Interviewer: The target is the polymerase beta nucleotidyltransferase domain-containing protein from Clostridium beijerinckii.

Target sequence: MMDKNLLIMNLKNMMIGLCPDEKFNGISLYLFGSSIKAISSFKDIDIILIYNKKYNNINSIINLRKNMIEYWRKECDIVLDIILLDTCEEREVKFIKKTKAEIIYSK

Starting minibinder: MPSDAEIRRAIERAFEKRGVPPSEEELDKLVAEFRERFGDIPDDEEDLNDLADNIAFLALQRRAAQ

The predicted pose of the binder on its target:
Amino acid sequence: MMDKNLLIMNLKNMMIGLCPDEKFNGISLYLFGSSIKAISSFKDIDIILIYNKKYNNINSIINLRKNMIEYWRKECDIVLDIILLDTCEEREVKFIKKTKAEIIYSK
Amino acid sequence: MPSDAEIRRAIERAFEKRGVPPSEEELDKLVAEFRERFGDIPDDEEDLNDLADNIAFLALQRRAAQ
């Protein structure tokens, strides 16, 4: 069983491994939804990957998303639900602020 | 490469999972948005469904921001 602190640490370690220093800039990962409140009843982990499209092409971001899903699938049975928002889309909808999503990783 | 019909069906499923029926006009716009945002990606059905879900999510967030 994984508590919230262990979940966050595992997500951070995943991002560190998948995002080497020379590859991704202007990305951040946030945790939101039920996984913030009810860790012991996890079925899905809800995260948002925010990216700045000035520094990242969409193909690279989609590949990163796919690698995150595969990494997580190999390590546990809990499903990782990933939403992609670029910085302009987040500015428009303000989802991070509205849900009080918790930052996990930023580069 | 997914067809417009495949993209449309995937977006429809994403709205249905959320209990919100989309209009035909909204679906046409969202298929175009999928193409513009994601291009010719996805190369399998799992990726198609996941990216279509992303499109439906954003559309609903935009409605809420009105």

Designer: The structures and binding effects are all computed, not measured, so they may be mistaken.

Interviewer: What happens with valine in place of the binder's Phe38 and tryptophan in place of Ile41?

Designer: Predicted binding is much weaker. Phe38 rests against the target's Ile58, which the smaller valine only grazes. Tryptophan keeps position 41's contact with the target's Ile62 but loses Asn59. The binder's Arg37 also loses its hydrogen bond to the target's Leu84 backbone, and its Glu33 comes near the target's like-charged Glu89. Neither mutation can be blamed alone, and the starting sequence remains the working design.

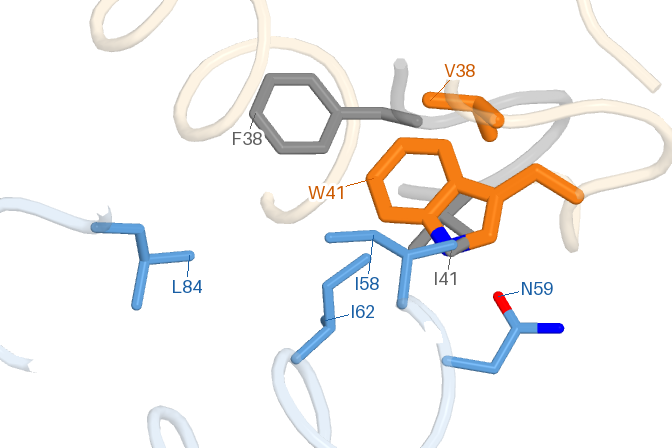
Val38 and Trp41 near the target's Ile58, Asn59 and Ile62, with old side chains gray, new ones orange and target residues blue. Dashes in these pictures mark polar contacts in a single prediction; the description keeps to bonds found in a majority of the models.

Interviewer: And asparagine in place of Asp44, with glutamate in place of Asp53?

Designer: Predicted binding is essentially unchanged. Position 44 has no lasting contact either way, and position 53 gives up only a faint touch on the target's Ile83. Neither mutation is kept.

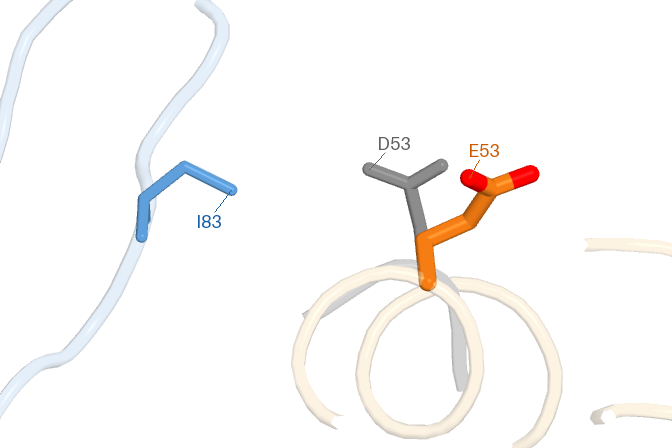
Glutamate in place of Asp53, with the target's Ile83.

Interviewer: What about alanine in place of Arg37 and isoleucine in place of Phe38?

Designer: The pair is predicted to diminish binding and is set aside. Alanine can make neither arginine's hydrogen bond to the target's Leu84 backbone nor its salt bridge with Glu89. Isoleucine merely brushes the target's Ile58, Asn59 and Ile62, and the salt bridge from the binder's Glu46 to the target's Arg73 disappears. Either mutation could contribute.

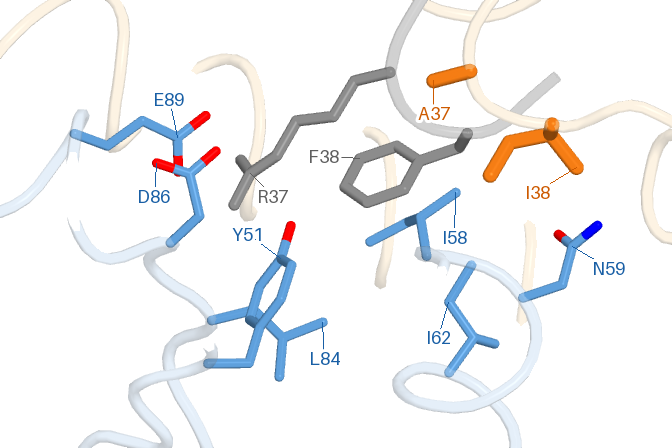
Ala37 and Ile38, with the target's Ile58, Ile62, Leu84 and Glu89.

Interviewer: How does tyrosine in place of Phe57 fare?

Designer: Predicted binding is sharply reduced, so phenylalanine stays. On the binder's third helix, it lies against the target's Ile83 and Phe95. Tyrosine retains only Ile83, the binder shifts, and Glu46 loses its bridge to the target's Arg73. The added hydroxyl probably suits this nonpolar patch poorly.

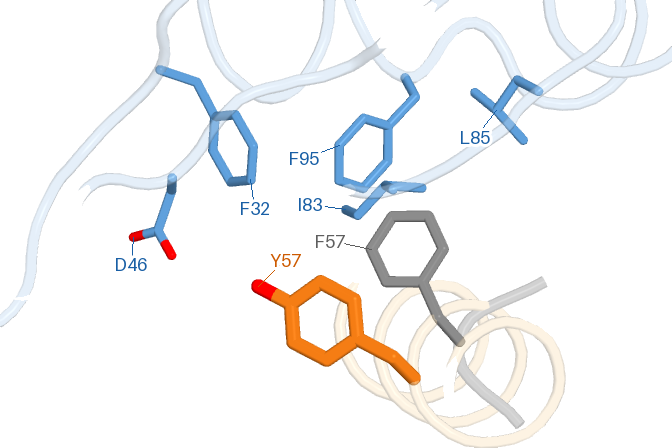
Tyrosine in place of Phe57, with the target's Phe32, Ile83 and Phe95.

Interviewer: Valine in place of Ile41?

Designer: Predicted binding is about the same. The shorter loop residue still meets the target's Ile62 but leaves Asn59, suggesting that contact is dispensable. Isoleucine stays.

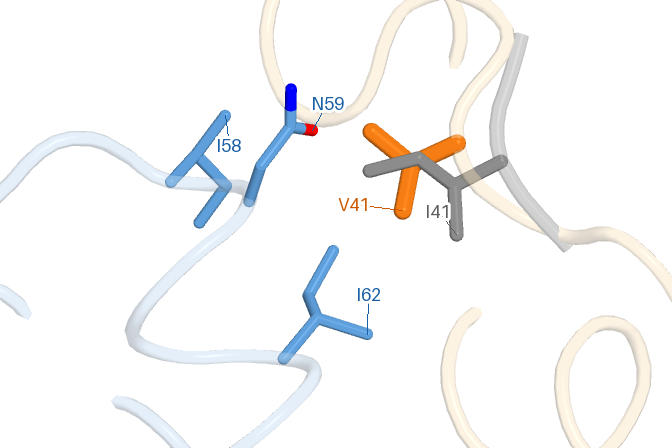
Valine in place of Ile41, with the target's Asn59 and Ile62.

Interviewer: What does tryptophan in place of Asp43 do?

Designer: It leaves predicted binding largely unchanged and isn't adopted. Aspartate forms a salt bridge from the binder's loop to the target's Lys66, whereas tryptophan finds no stable partner. That bridge seems to add little.

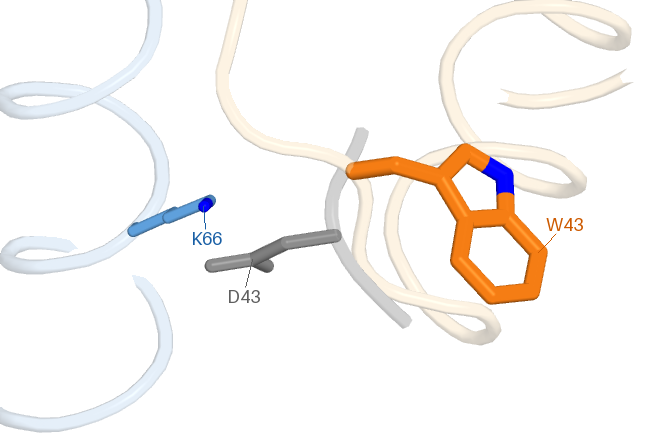
Tryptophan in place of Asp43, with the target's Lys66.

Interviewer: And asparagine in place of Asp43?

Designer: Again, predicted binding hardly moves. Similar in shape but uncharged, asparagine only skims the target's Lys66, supporting the idea that this charge is optional. The working design stands.

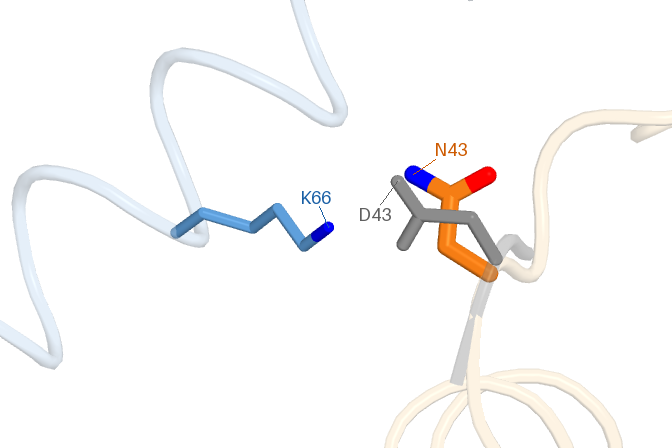
Asparagine in place of Asp43, with the target's Lys66.

Interviewer: What about threonine in place of Asp47?

Designer: Predicted binding holds steady. This third-helix aspartate also pairs with the target's Lys66, and threonine exchanges that for a light touch on the target's Ile62. Asp43 may be enough to partner the lysine. Threonine isn't kept.

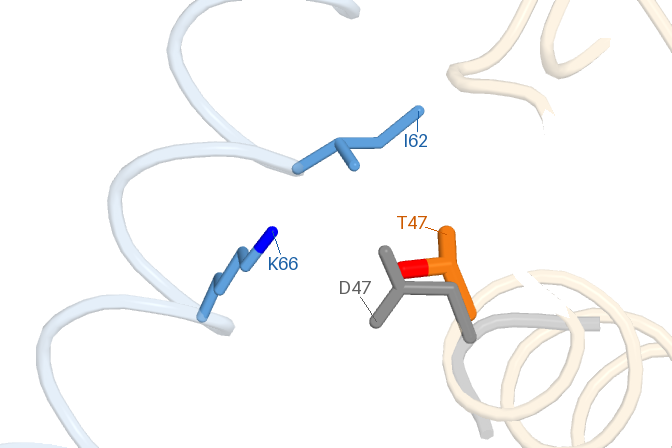
Threonine in place of Asp47, with the target's Ile62 and Lys66.

Interviewer: Suppose we combine leucine in place of Asp53 with tyrosine in place of Phe57?

Designer: That variant has far weaker predicted binding and is dropped. Leu53 has no consistent contact, while Tyr57 this time keeps both the target's Ile83 and Phe95. The binder's Glu33 approaches the target's Glu89, as in the other Tyr57 variant. Since tyrosine alone is costly, it is the likelier cause, perhaps through burying its hydroxyl rather than simply losing contact.

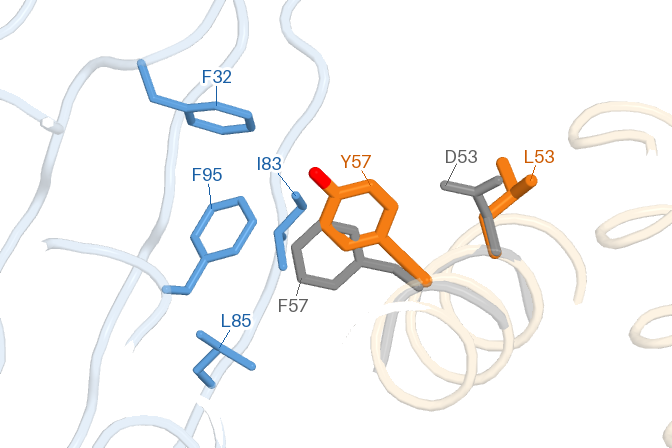
Leu53 and Tyr57, with the target's Phe32, Ile83 and Phe95.

Interviewer: And glutamate in place of Asp53 by itself?

Designer: Predicted binding is effectively unchanged. Only the marginal contact with the target's Ile83 goes, so this position appears peripheral. We still have the starting sequence.

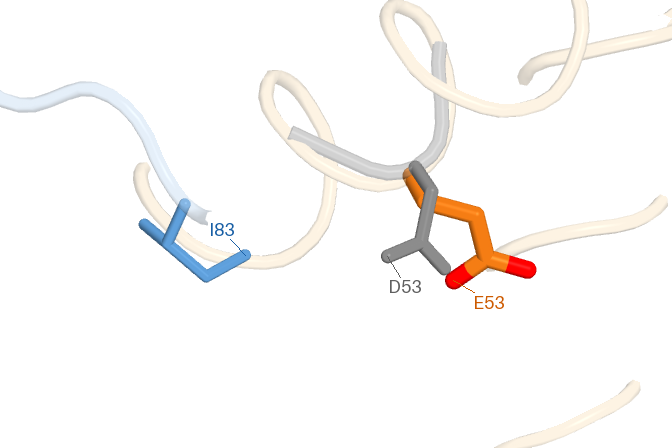
Glutamate in place of Asp53, beside the target's Ile83.

Interviewer: What happens with lysine in place of Asp47?

Designer: It is predicted to diminish binding greatly and is discarded. The bridge to the target's Lys66 gives way to a glancing contact with Ile62, and the binder's Glu46 loses the target's Arg73. Threonine shows that the Lys66 bridge is expendable, so the likely problem is bringing positive charge to an already positive surface.

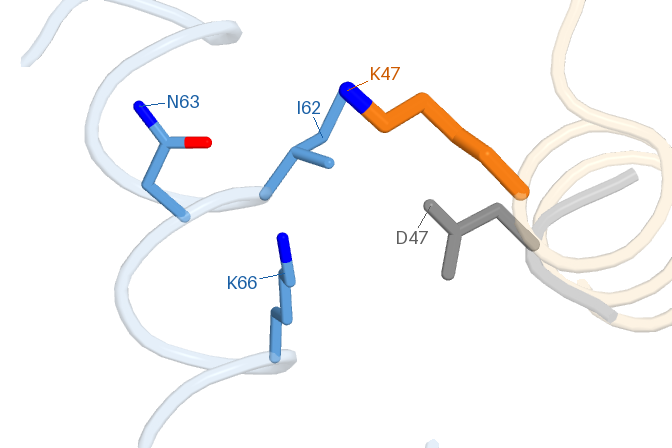
Lysine in place of Asp47, with the target's Ile62, Asn63 and Lys66.

Interviewer: Tyrosine in place of the binder's Leu58?

Designer: Predicted binding is stronger, and this becomes the working design. Leucine lies against only the target's Glu89. Tyrosine also covers the target's Leu85 and Val93 and hydrogen-bonds to Glu92. The larger ring and polar tip apparently outweigh the loss of the salt bridge between the binder's Arg62 and that glutamate.

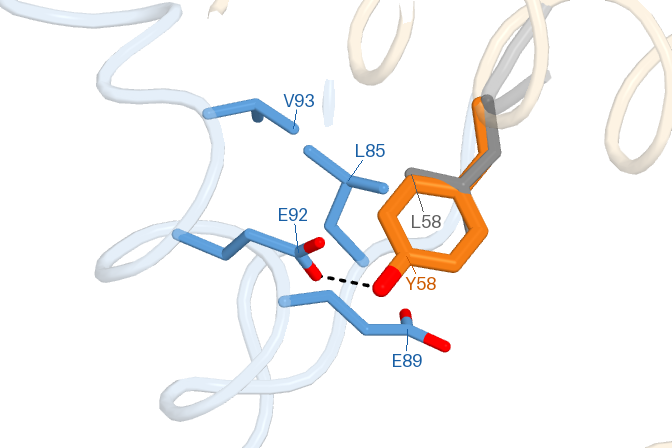
Tyrosine in place of Leu58, with the target's Leu85, Glu89, Glu92 and Val93.

Interviewer: Then alanine in place of Tyr58?

Designer: Predicted binding falls steeply, so tyrosine stays. The binder can't be placed reliably, leaving no new contacts to interpret. Presumably a methyl group is too small to replace the ring's packing and hydrogen bond.

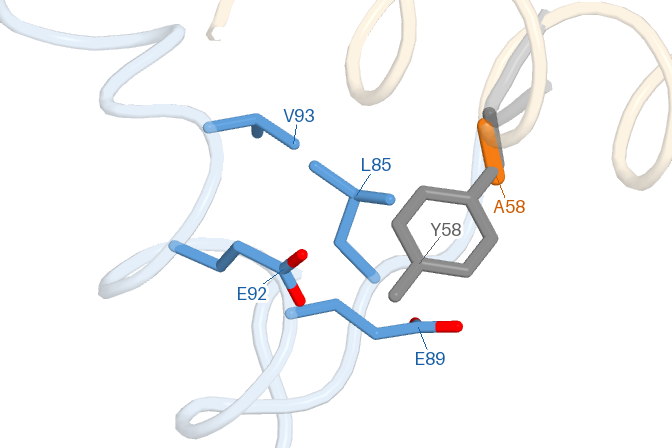
Alanine in place of Tyr58, with the target's Leu85, Glu89, Glu92 and Val93.

Interviewer: How about phenylalanine in place of Tyr58, plus threonine in place of Ala65?

Designer: Predicted binding is reduced, and neither is kept. Phenylalanine still meets the target's Glu89 and Val93, but loses Leu85 and the hydrogen bond to Glu92. Threonine settles against the target's Val93, which alanine scarcely reaches. The missing hydroxyl is a plausible cause, though this variant doesn't isolate it.

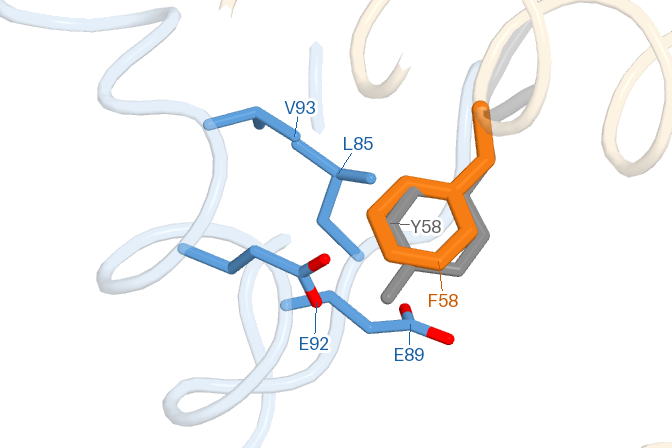
Phenylalanine in place of Tyr58, with the target's Leu85, Glu89, Glu92 and Val93.

Interviewer: What does lysine in place of Arg37 do?

Designer: It is predicted to boost binding and joins Tyr58 in the working design. From the second helix, lysine makes the same hydrogen bond to the target's Leu84 backbone and the same salt bridge with Glu89. The contacts don't explain the gain.

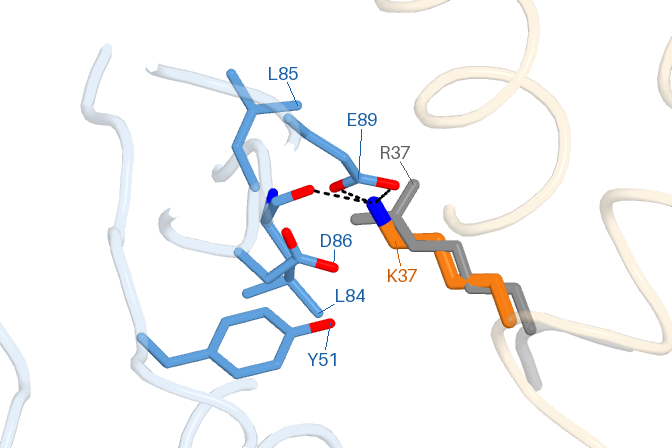
Lysine in place of Arg37, with the target's Leu84 and Glu89.

Interviewer: And leucine in place of Lys37, with phenylalanine in place of Tyr58?

Designer: Predicted binding is much weaker, so both are dropped. Leucine touches the target's Glu89 but can make neither of lysine's polar interactions. Phe58 leaves the target's Glu89, Glu92 and Val93, lying instead against Ile48, Ile83, Leu85 and Phe95. The binder's Gln61 and Glu46 also lose their links to the target's Lys98 and Arg73, respectively. Together, the removed polar groups may help hold the binder in position.

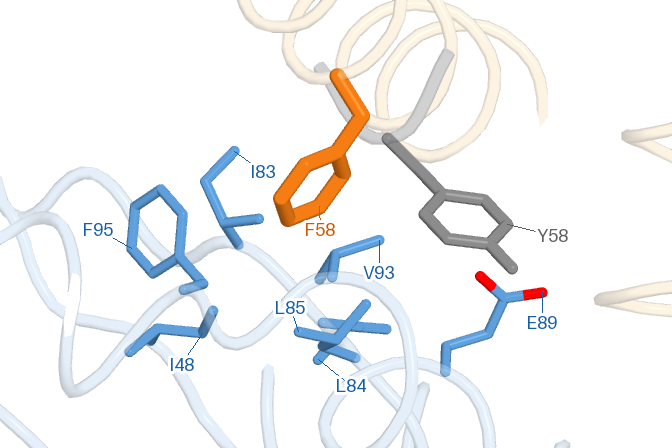
Phenylalanine in place of Tyr58, with the target's Ile48, Ile83, Leu85 and Phe95.

Interviewer: Glutamine in place of Asn54?

Designer: Predicted binding is weaker, and asparagine stays. It nestles against the target's Ile83 and Leu84 and hydrogen-bonds to the Leu84 backbone. Glutamine bonds to the backbone of both Ile82 and Leu84 but loses that packing. The binder's Lys37 loses its own backbone bond, and Asp50 and Tyr58 lose some packing too. The extra length seems to disturb its neighbors.

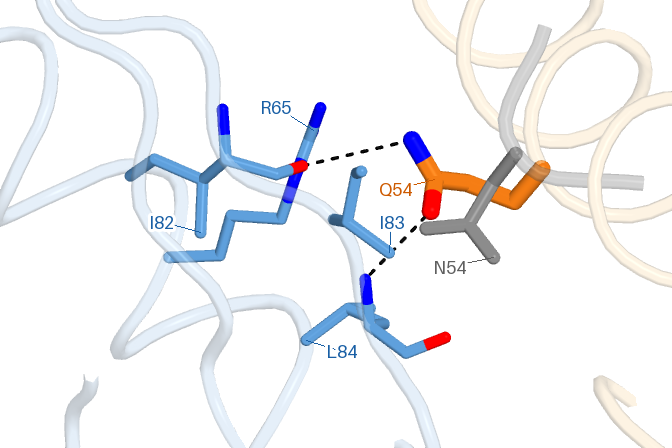
Glutamine in place of Asn54, with the target's Ile82, Ile83 and Leu84.

Interviewer: What about proline in place of Met1 and leucine in place of Asp47?

Designer: Predicted binding is improved, and both enter the working design. Position 1 has no persistent contact before or after. Leucine trades the bridge to the target's Lys66 for hydrophobic packing against Ile62, which threonine and lysine only graze. That makes leucine the likelier contributor, although it isn't tested alone.

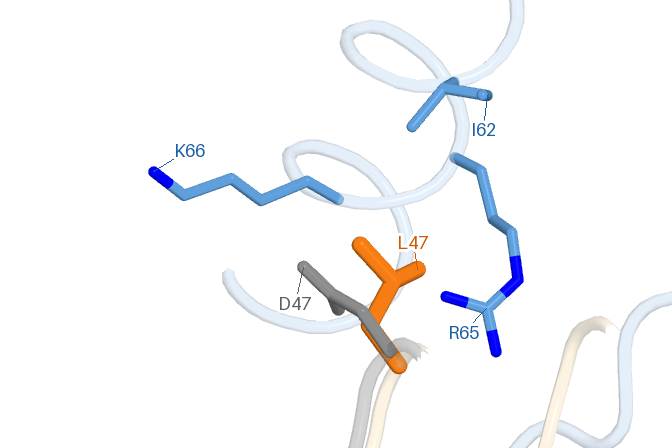
Leucine in place of Asp47, with the target's Ile62, Arg65 and Lys66.

Interviewer: Which design comes out best overall?

Designer: The one carrying Pro1, Lys37, Leu47 and Tyr58. Its predicted binding is far stronger than the starting design's, and its interface is modelled with confidence.

Final sequence: PPSDAEIRRAIERAFEKRGVPPSEEELDKLVAEFREKFGDIPDDEELLNDLADNIAFYALQRRAAQ

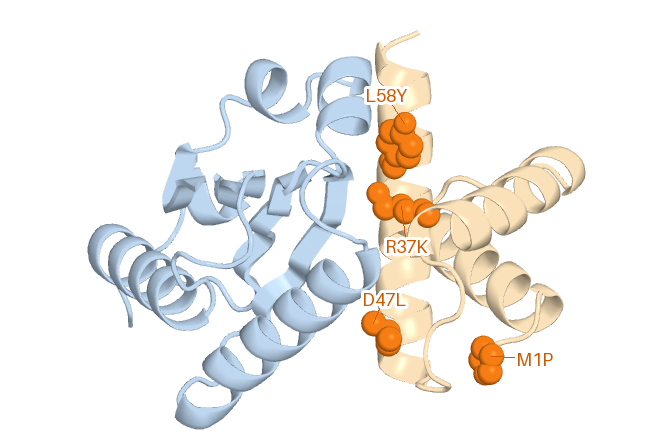
The final complex, with the target pale blue, the binder pale orange and side chains that differ from the start as orange spheres.

Interviewer: So what does this target want from a binder?

Designer: The predictions favor an interface carried mainly by the third helix. Position 57 suits phenylalanine, against the target's nonpolar Phe32, Ile83 and Phe95. Position 58 suits tyrosine, which covers the target's Leu85, Glu89 and Val93 and bonds to Glu92. A short amide at 54 and lysine at 37 hold the target's Leu84 backbone, with the lysine also pairing with Glu89.

The target's Ile58 and Ile62 appear to welcome hydrophobic partners such as Phe38 and Leu47. The binder's Glu46 and Asp50 pair with the target's Arg73 and Arg65, and its Gln61 bonds to Lys98, though none is varied directly. Positions 43, 44 and 53 look more forgiving.

The predictions argue against a hydroxyl at 57, positive charge at 47, a tiny side chain at 58 and a longer amide at 54. Less certainly, since those mutations come in pairs, they discourage shrinking Phe38, removing the charge at 37 or removing Tyr58's hydroxyl.